# Mutating a minibinder against P2 phage tail completion protein R

The binder covers a stretch of β-sheet on the P2 phage tail completion protein R (GpR), where an exposed strand edge lies beside a face of small, hydrophobic and acidic side chains. The 77-residue minibinder lays its first strand along that edge and its first helix across that face.

Target sequence: MSKLQQLTTFLKANLPDGVCNVEFSSVTDSIQFIPAQRDLGNDQYRMHIKQYDATIAWGRFPYRQVNPDYIGILIDAWLNENDDIDDIQLDLERPSMDVDLNESHQAVVIVTLQLAENVNMREDENGIIPMDGKRWTLCDPDVWIAQEADITGVHA

Starting binder sequence: SNLLMRLMYNGGVFLEAIVDEATGRVTIYRVGEPEPVKVSQIDPEDVAALLRLTKQLYAKFPERPLLKRLIDYLEAQ

Predicted structure:
Amino acid sequence: MSKLQQLTTFLKANLPDGVCNVEFSSVTDSIQFIPAQRDLGNDQYRMHIKQYDATIAWGRFPYRQVNPDYIGILIDAWLNENDDIDDIQLDLERPSMDVDLNESHQAVVIVTLQLAENVNMREDENGIIPMDGKRWTLCDPDVWIAQEADITGVHA
Amino acid sequence: SNLLMRLMYNGGVFLEAIVDEATGRVTIYRVGEPEPVKVSQIDPEDVAALLRLTKQLYAKFPERPLLKRLIDYLEAQ
Repeated sequence: MSKLQQLTTFLKANLPDGVCNVEFSSVTDSIQFIPAQRDLGNDQYRMHIKQYDATIAWGRFPYRQVNPDYIGILIDAWLNENDDIDDIQLDLERPSMDVDLNESHQAVVIVTLQLAENVNMREDENGIIPMDGKRWTLCDPDVWIAQEADITGVHA
Repeated sequence: SNLLMRLMYNGGVFLEAIVDEATGRVTIYRVGEPEPVKVSQIDPEDVAALLRLTKQLYAKFPERPLLKRLIDYLEAQ
């Protein structure tokens, strides 16, 4: 599960009931691979760091019932507990929030930030990755591959 | 890179829209399901929610043309 999926799951679990039930979305864009090879031991290896632009949006945030400042606090709380890249300094864009109030007591809330995650592989004789005379698989793949409908361009 | 937009809905319906950068093809899945869904198979309220939110995102980020491609696809359905 990607960091963006983990973060949106965390937000849904910790915001008051109903806040994330309507028009709650996320977007991944601008994926970059940063060289960061590292032997992790236990037949595991980090090939690179995946860095990407992330957007989280609420189409109908109930700002009269829930203070949107909780979004920023919860995101920072999650980031503080989930900093798992300790050997390479990344200049990730900090979270920023845009709030657009409307006449119906609802807001459009859009948060942007950059996320980065280790891309680790594990030795697996059935894996599709050939390296160093061995076969490997992703430890926690976040890419869904369509098997029957559309063979064009689905990747992460 | 391709656009991946996920509408998360706490009512048992989660949609994932993928827009292919090279072809402009739009494919929609229910999250966790391997087969794509046609827009006609989706609750009209969920399609409307996806369209509204995509429009709000495009208004904020007009430099992201794949958001417009998703809007145009949904409106053509």

All structures here are predicted, and every outcome is computed from them rather than measured. Each variant is compared with the parent sequence, meaning the best design so far, and all mutations are in the binder.

## 1. M8R

Binder Met8, in the first strand, rests against target Thr8, Phe24 and Ser25 and shares a backbone hydrogen bond with Phe24. Should we expect M8R to leave binding intact, or change it?

Change it, much for the worse, according to the prediction. No reliable bound arrangement emerges, probably because a charged side chain suits methionine's partly nonpolar site poorly.

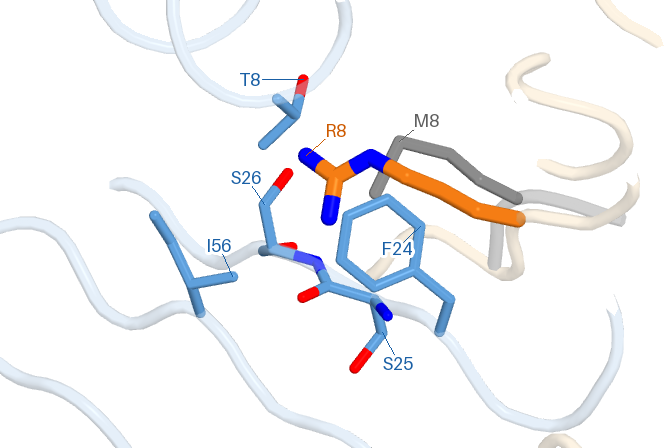
M8R beside target Thr8, Phe24 and Ser25, with the old side chain in gray, the new one in orange and target residues in blue. In every panel, a dashed line is a polar contact in that particular model; the description keeps to bonds found in a majority of the models.

## 2. R25L

Binder Arg25, in the third strand, has no lasting contact with the target. What happens to predicted binding if we go with R25L?

Nothing really; it is roughly unchanged, and the parent sequence stays. Leucine does not engage the target either, which suggests that this position lies outside the interface.

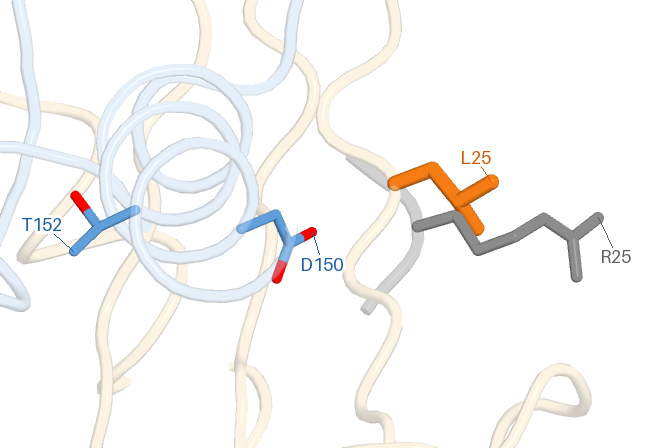
R25L, shown with target Asp150 and Thr152.

## 3. Y9R

Binder Tyr9, in the first strand, lies against target loop residues Asn21 and Val22. Is complex formation favoured or disfavoured by Y9R?

Strongly disfavoured in the model, which cannot place the binder with confidence. A long, charged side chain may be hard to accommodate against this loop.

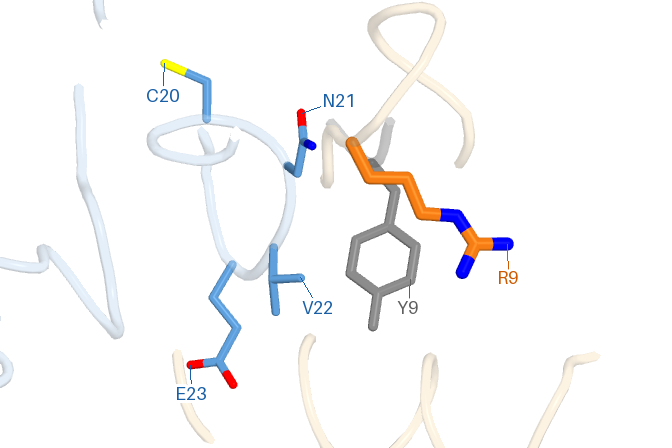
Y9R, shown with target Asn21, Val22 and Glu23.

## 4. R52I

Binder Arg52, in the first helix, forms a salt bridge with target Glu23 while sitting near the like charge of target Arg60. Is the R52I variant predicted to be the better binder?

No, it is predicted to be far worse, with no dependable docking. Isoleucine cannot form the salt bridge, a loss that apparently outweighs any relief from repulsion.

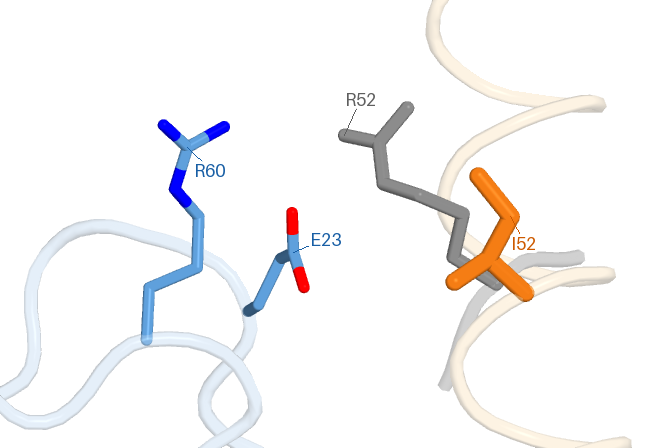
R52I, shown with target Glu23 and Arg60.

## 5. D20A+R52D

Binder Asp20, in the second strand, has no regular target partner, while Arg52 pairs with target Glu23. Should we expect D20A+R52D to leave binding intact, or change it?

Change it, for the worse, and the predicted placement becomes uncertain. The lost salt bridge is again the likely cause, although the two mutations are not separated. The contacts do not explain why this charge reversal costs less than R52I.

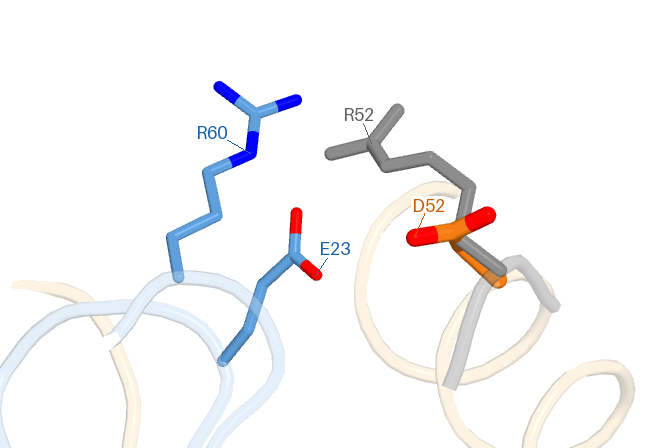
R52D, shown with target Glu23 and Arg60.

## 6. A49E

Binder Ala49, in the first helix, sits against target Glu23. What happens to binding if we go with A49E?

Predicted binding gets much weaker, and no well-defined complex forms. Glutamate probably crowds the site while bringing a negative charge up to another one.

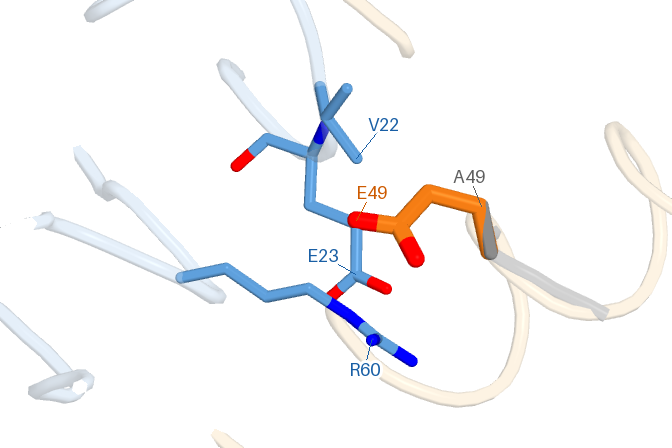
A49E, shown with target Val22, Glu23 and Arg60.

## 7. P34Y+L57F

Binder Pro34 is a loop residue without steady target contact, whereas Leu57, in the first helix, meets target Ile110. Is complex formation favoured or disfavoured by P34Y+L57F?

Heavily disfavoured in the prediction, which leaves the binder's position unresolved. The phenylalanine ring may fit poorly between helix and sheet, but the loop change could also contribute.

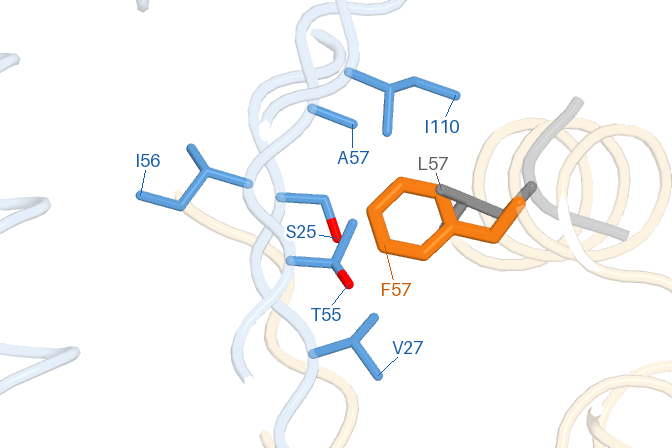
L57F, shown with target Val27, Thr55, Ala57 and Ile110.

## 8. R25N

Binder Arg25 makes no consistent contact with the target. Is the R25N variant predicted to be the better binder?

No, it is predicted to be comparable and is not kept. Asparagine also finds no partner. With charged, hydrophobic and neutral polar residues faring alike, this position seems to matter little.

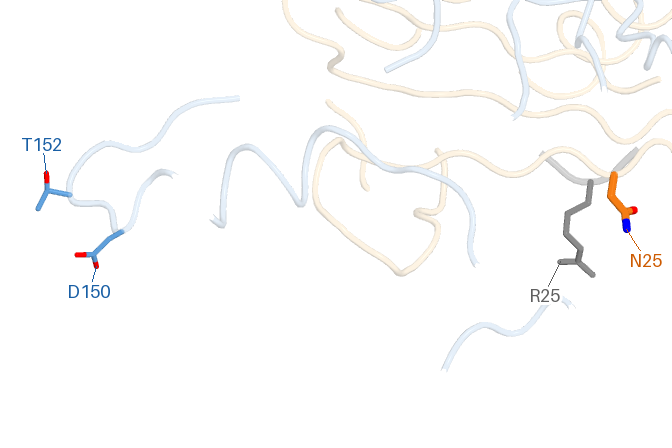
R25N, shown with target Asp150 and Thr152.

## 9. L53R

Binder Leu53, in the first helix, leans on target Glu23. Should we expect L53R to leave binding intact, or change it?

Change it, greatly for the worse, with no convincing complex predicted. Arginine might seem a natural partner for glutamate, but this position probably needs compact, nonpolar packing against the sheet.

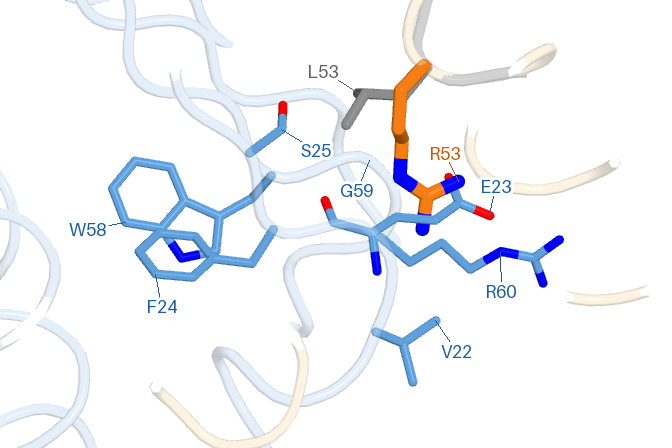
L53R, shown with target Glu23, Phe24, Ser25 and Arg60.

## 10. F61K

Binder Phe61, in the loop after the first helix, covers target Ile110 and Thr112. What happens to binding if we go with F61K?

Binding is predicted to weaken, and the binder has no settled placement. Lysine likely makes a poor cover for this largely nonpolar patch.

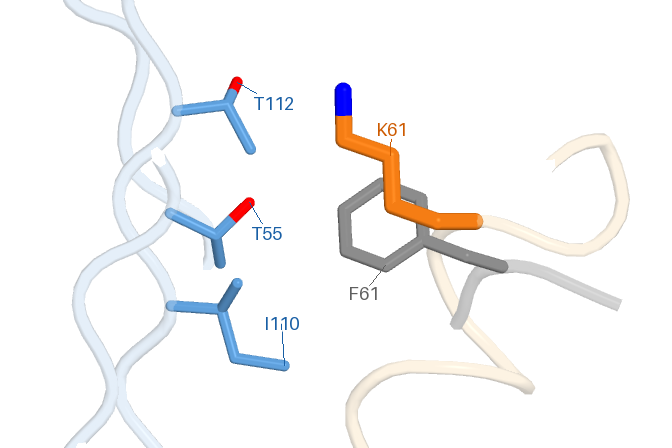
F61K, shown with target Thr55, Ile110 and Thr112.

## 11. N10H+L57F

Binder Asn10, in the first strand, touches and hydrogen-bonds to target Asn21, while Leu57 contacts target Ile110. Is complex formation favoured or disfavoured by N10H+L57F?

Strongly disfavoured, with no reliable docking computed. Both variants containing L57F fare badly, which casts suspicion on the ring without isolating it. Histidine may also disrupt the hydrogen bond.

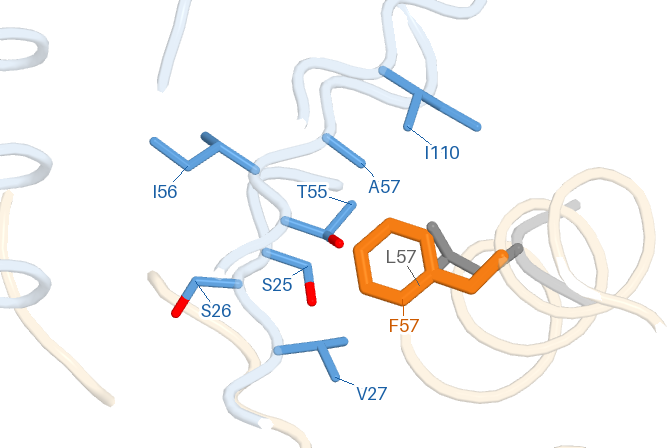
L57F, shown with target Ser25, Val27, Thr55 and Ile110.

## 12. Y9G

Binder Tyr9 rests its ring by target Asn21 and Val22. Is the Y9G variant predicted to be the better binder?

Yes, it is predicted to be better and becomes the parent sequence. Gly9 only grazes Asn21, and the binder shifts. Binder Arg6 gains a backbone hydrogen bond to target Ser25, while Met8 trades target Thr8 and Ser25 for Lys12 and Asn21. Removing bulk may let the strand settle in a way that neither tyrosine nor arginine allows.

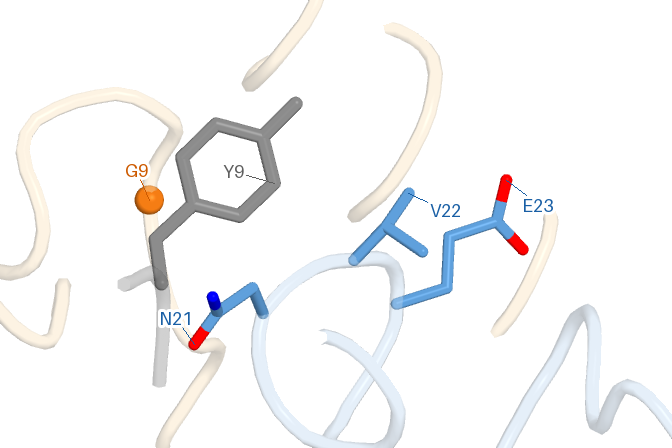
Y9G, shown with target Asn21, Val22 and Glu23.

## 13. R6T+K60N

Binder Arg6 touches target Gln5 and makes backbone hydrogen bonds with Ser25 and Ser26. Binder Lys60, in the first helix, forms a salt bridge with target Asp98 and contacts Ile110. Should we expect R6T+K60N to leave binding intact, or change it?

Change it, for the worse, in the prediction. Thr6 keeps the backbone bonds and adds hydrogen bonds to Ser26, but leaves Gln5. Asn60 retains Ile110 without the salt bridge, and binder Leu7 and Met8 lose some packing. These losses plausibly outweigh the new bonds, though neither mutation can be blamed alone.

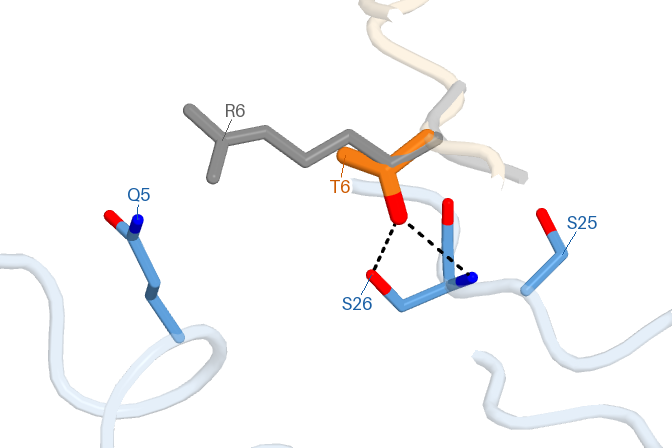
R6T, shown with target Gln5, Ser25 and Ser26.

## 14. Y29N

Binder Tyr29, in the third strand, has no persistent target contact. What happens to predicted binding if we go with Y29N?

It stays about the same, and the parent sequence is retained. Asparagine is equally uninvolved, so this strand probably contributes little directly.

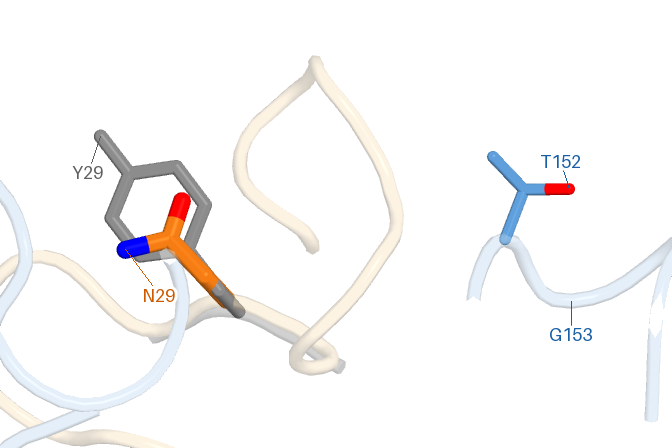
Y29N, shown with target Thr152 and Gly153.

## 15. M5R

Binder Met5, in the first strand, nestles against target Val27. Is complex formation favoured or disfavoured by M5R?

Disfavoured in the model. The binder docks differently, and Arg5 finds no stable partner. Valine's nonpolar surface likely prefers a hydrophobic neighbour.

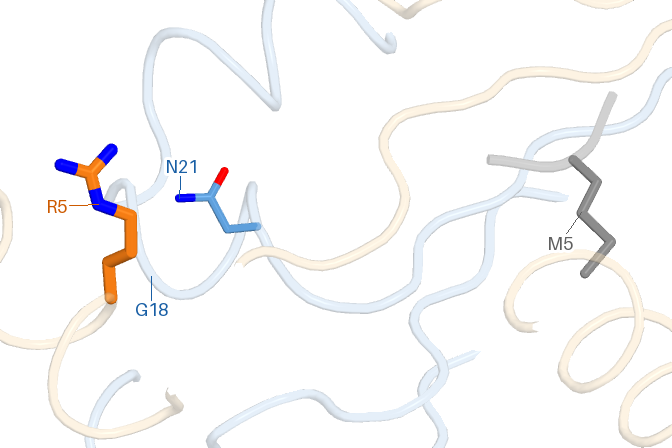
M5R, shown with target Gly18 and Asn21.

## 16. A49K+K60M

Binder Ala49 adjoins target Glu23, while Lys60 pairs with target Asp98 and touches Ile110. Is the A49K+K60M variant predicted to be the better binder?

No, it is predicted to be far worse and cannot be placed reliably. Methionine cannot form the salt bridge, and lysine may overfill position 49, as glutamate may have done. Either or both could be responsible.

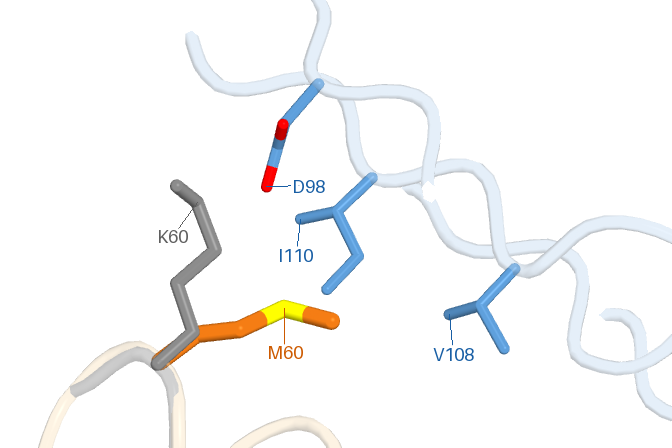
K60M, shown with target Asp98, Val108 and Ile110.

## 17. R64K

In the parent sequence, binder loop residue Arg64 forms a salt bridge with target Asp29. Should we expect R64K to leave binding intact, or change it?

Change it, for the better, the prediction says, and the mutation is carried forward. Lys64 makes the same salt bridge. Its smaller charged tip may fit more easily, but the contacts alone do not explain the gain.

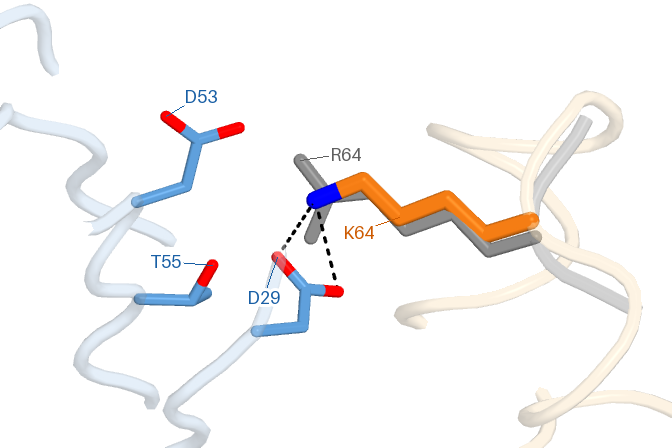
R64K, shown with target Asp29, Asp53 and Thr55.

## 18. L7F+F14E

Binder Leu7, in the first strand, contacts target Glu23, while Phe14, in the second, has no firm hold on the target. What happens to binding if we go with L7F+F14E?

Predicted binding improves, and both mutations join the parent sequence. Phe7 stays against Glu23, and Glu14 just brushes target Lys12. Binder Met8 gains a backbone hydrogen bond with Glu23, and Arg52 is no longer close to target Arg60. Better strand pairing and less repulsion may be the reason, although neither mutation can take sole credit.

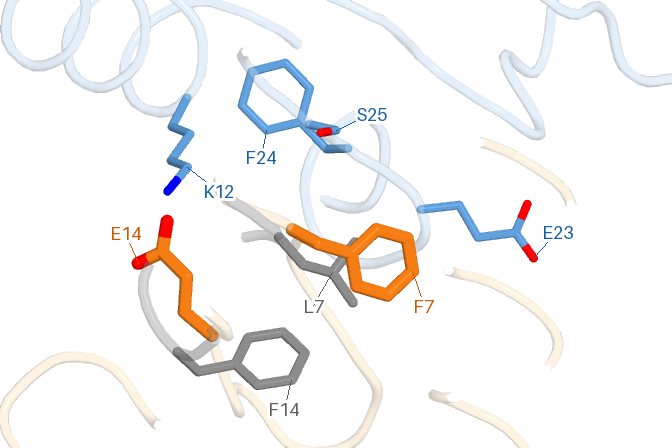
L7F+F14E, shown with target Lys12, Glu23, Phe24 and Ser25.

## 19. F61L

Binder Phe61 lies over target Ile110 and Thr112. Is complex formation favoured or disfavoured by F61L?

Favoured in the prediction, so the mutation is kept. Leu61 contacts only Thr112. Taken with F61K, this suggests that the site suits a nonpolar side chain, with leucine perhaps fitting more easily than a ring.

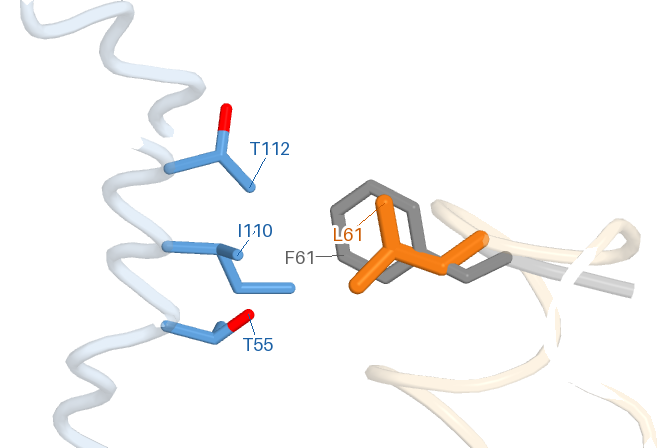
F61L, shown with target Thr55, Ile110 and Thr112.

## What GpR wants from a binder

The best design carries L7F+Y9G+F14E+F61L+R64K and is predicted to bind far better than the starting one.

Final binder sequence: SNLLMRFMGNGGVELEAIVDEATGRVTIYRVGEPEPVKVSQIDPEDVAALLRLTKQLYAKLPEKPLLKRLIDYLEAQ

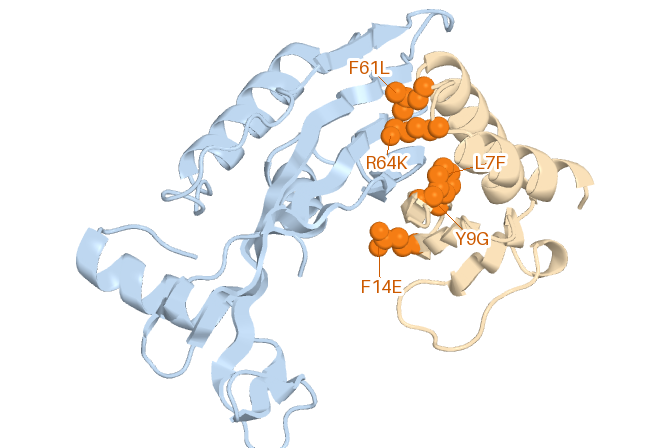
The final complex, with the target in pale blue, the binder in pale orange and side chains that differ from the start as orange spheres.

The predictions favour a binder strand paired with the target's sheet edge, with backbone hydrogen bonds from binder Leu4 to target Thr28, Arg6 to Ser26, and Met8 to Glu23 and Phe24. Along this strand they prefer nonpolar methionine at positions 5 and 8 and glycine at 9. Binder Phe7 and Glu14 are supported only as a pair.

Across the sheet face, they favour a small alanine at binder position 49 and leucines at 53, 57 and 61, which in the final model meet target Ala57, Ile110 and Thr112 respectively. Positive side chains suit the surrounding acids: binder Arg52 pairs with target Glu23, Lys64 pairs with Asp29 and Asp53, and Lys60 rests against Asp98. The evidence for positions 57 and 60 comes only from double mutations.

The predictions argue against arginine at binder positions 5, 8, 9 and 53, lysine at 61, glutamate at 49, the loss of Arg52 and, less certainly, phenylalanine at 57. Binder positions 25 and 29 tolerate the substitutions tried with little predicted effect.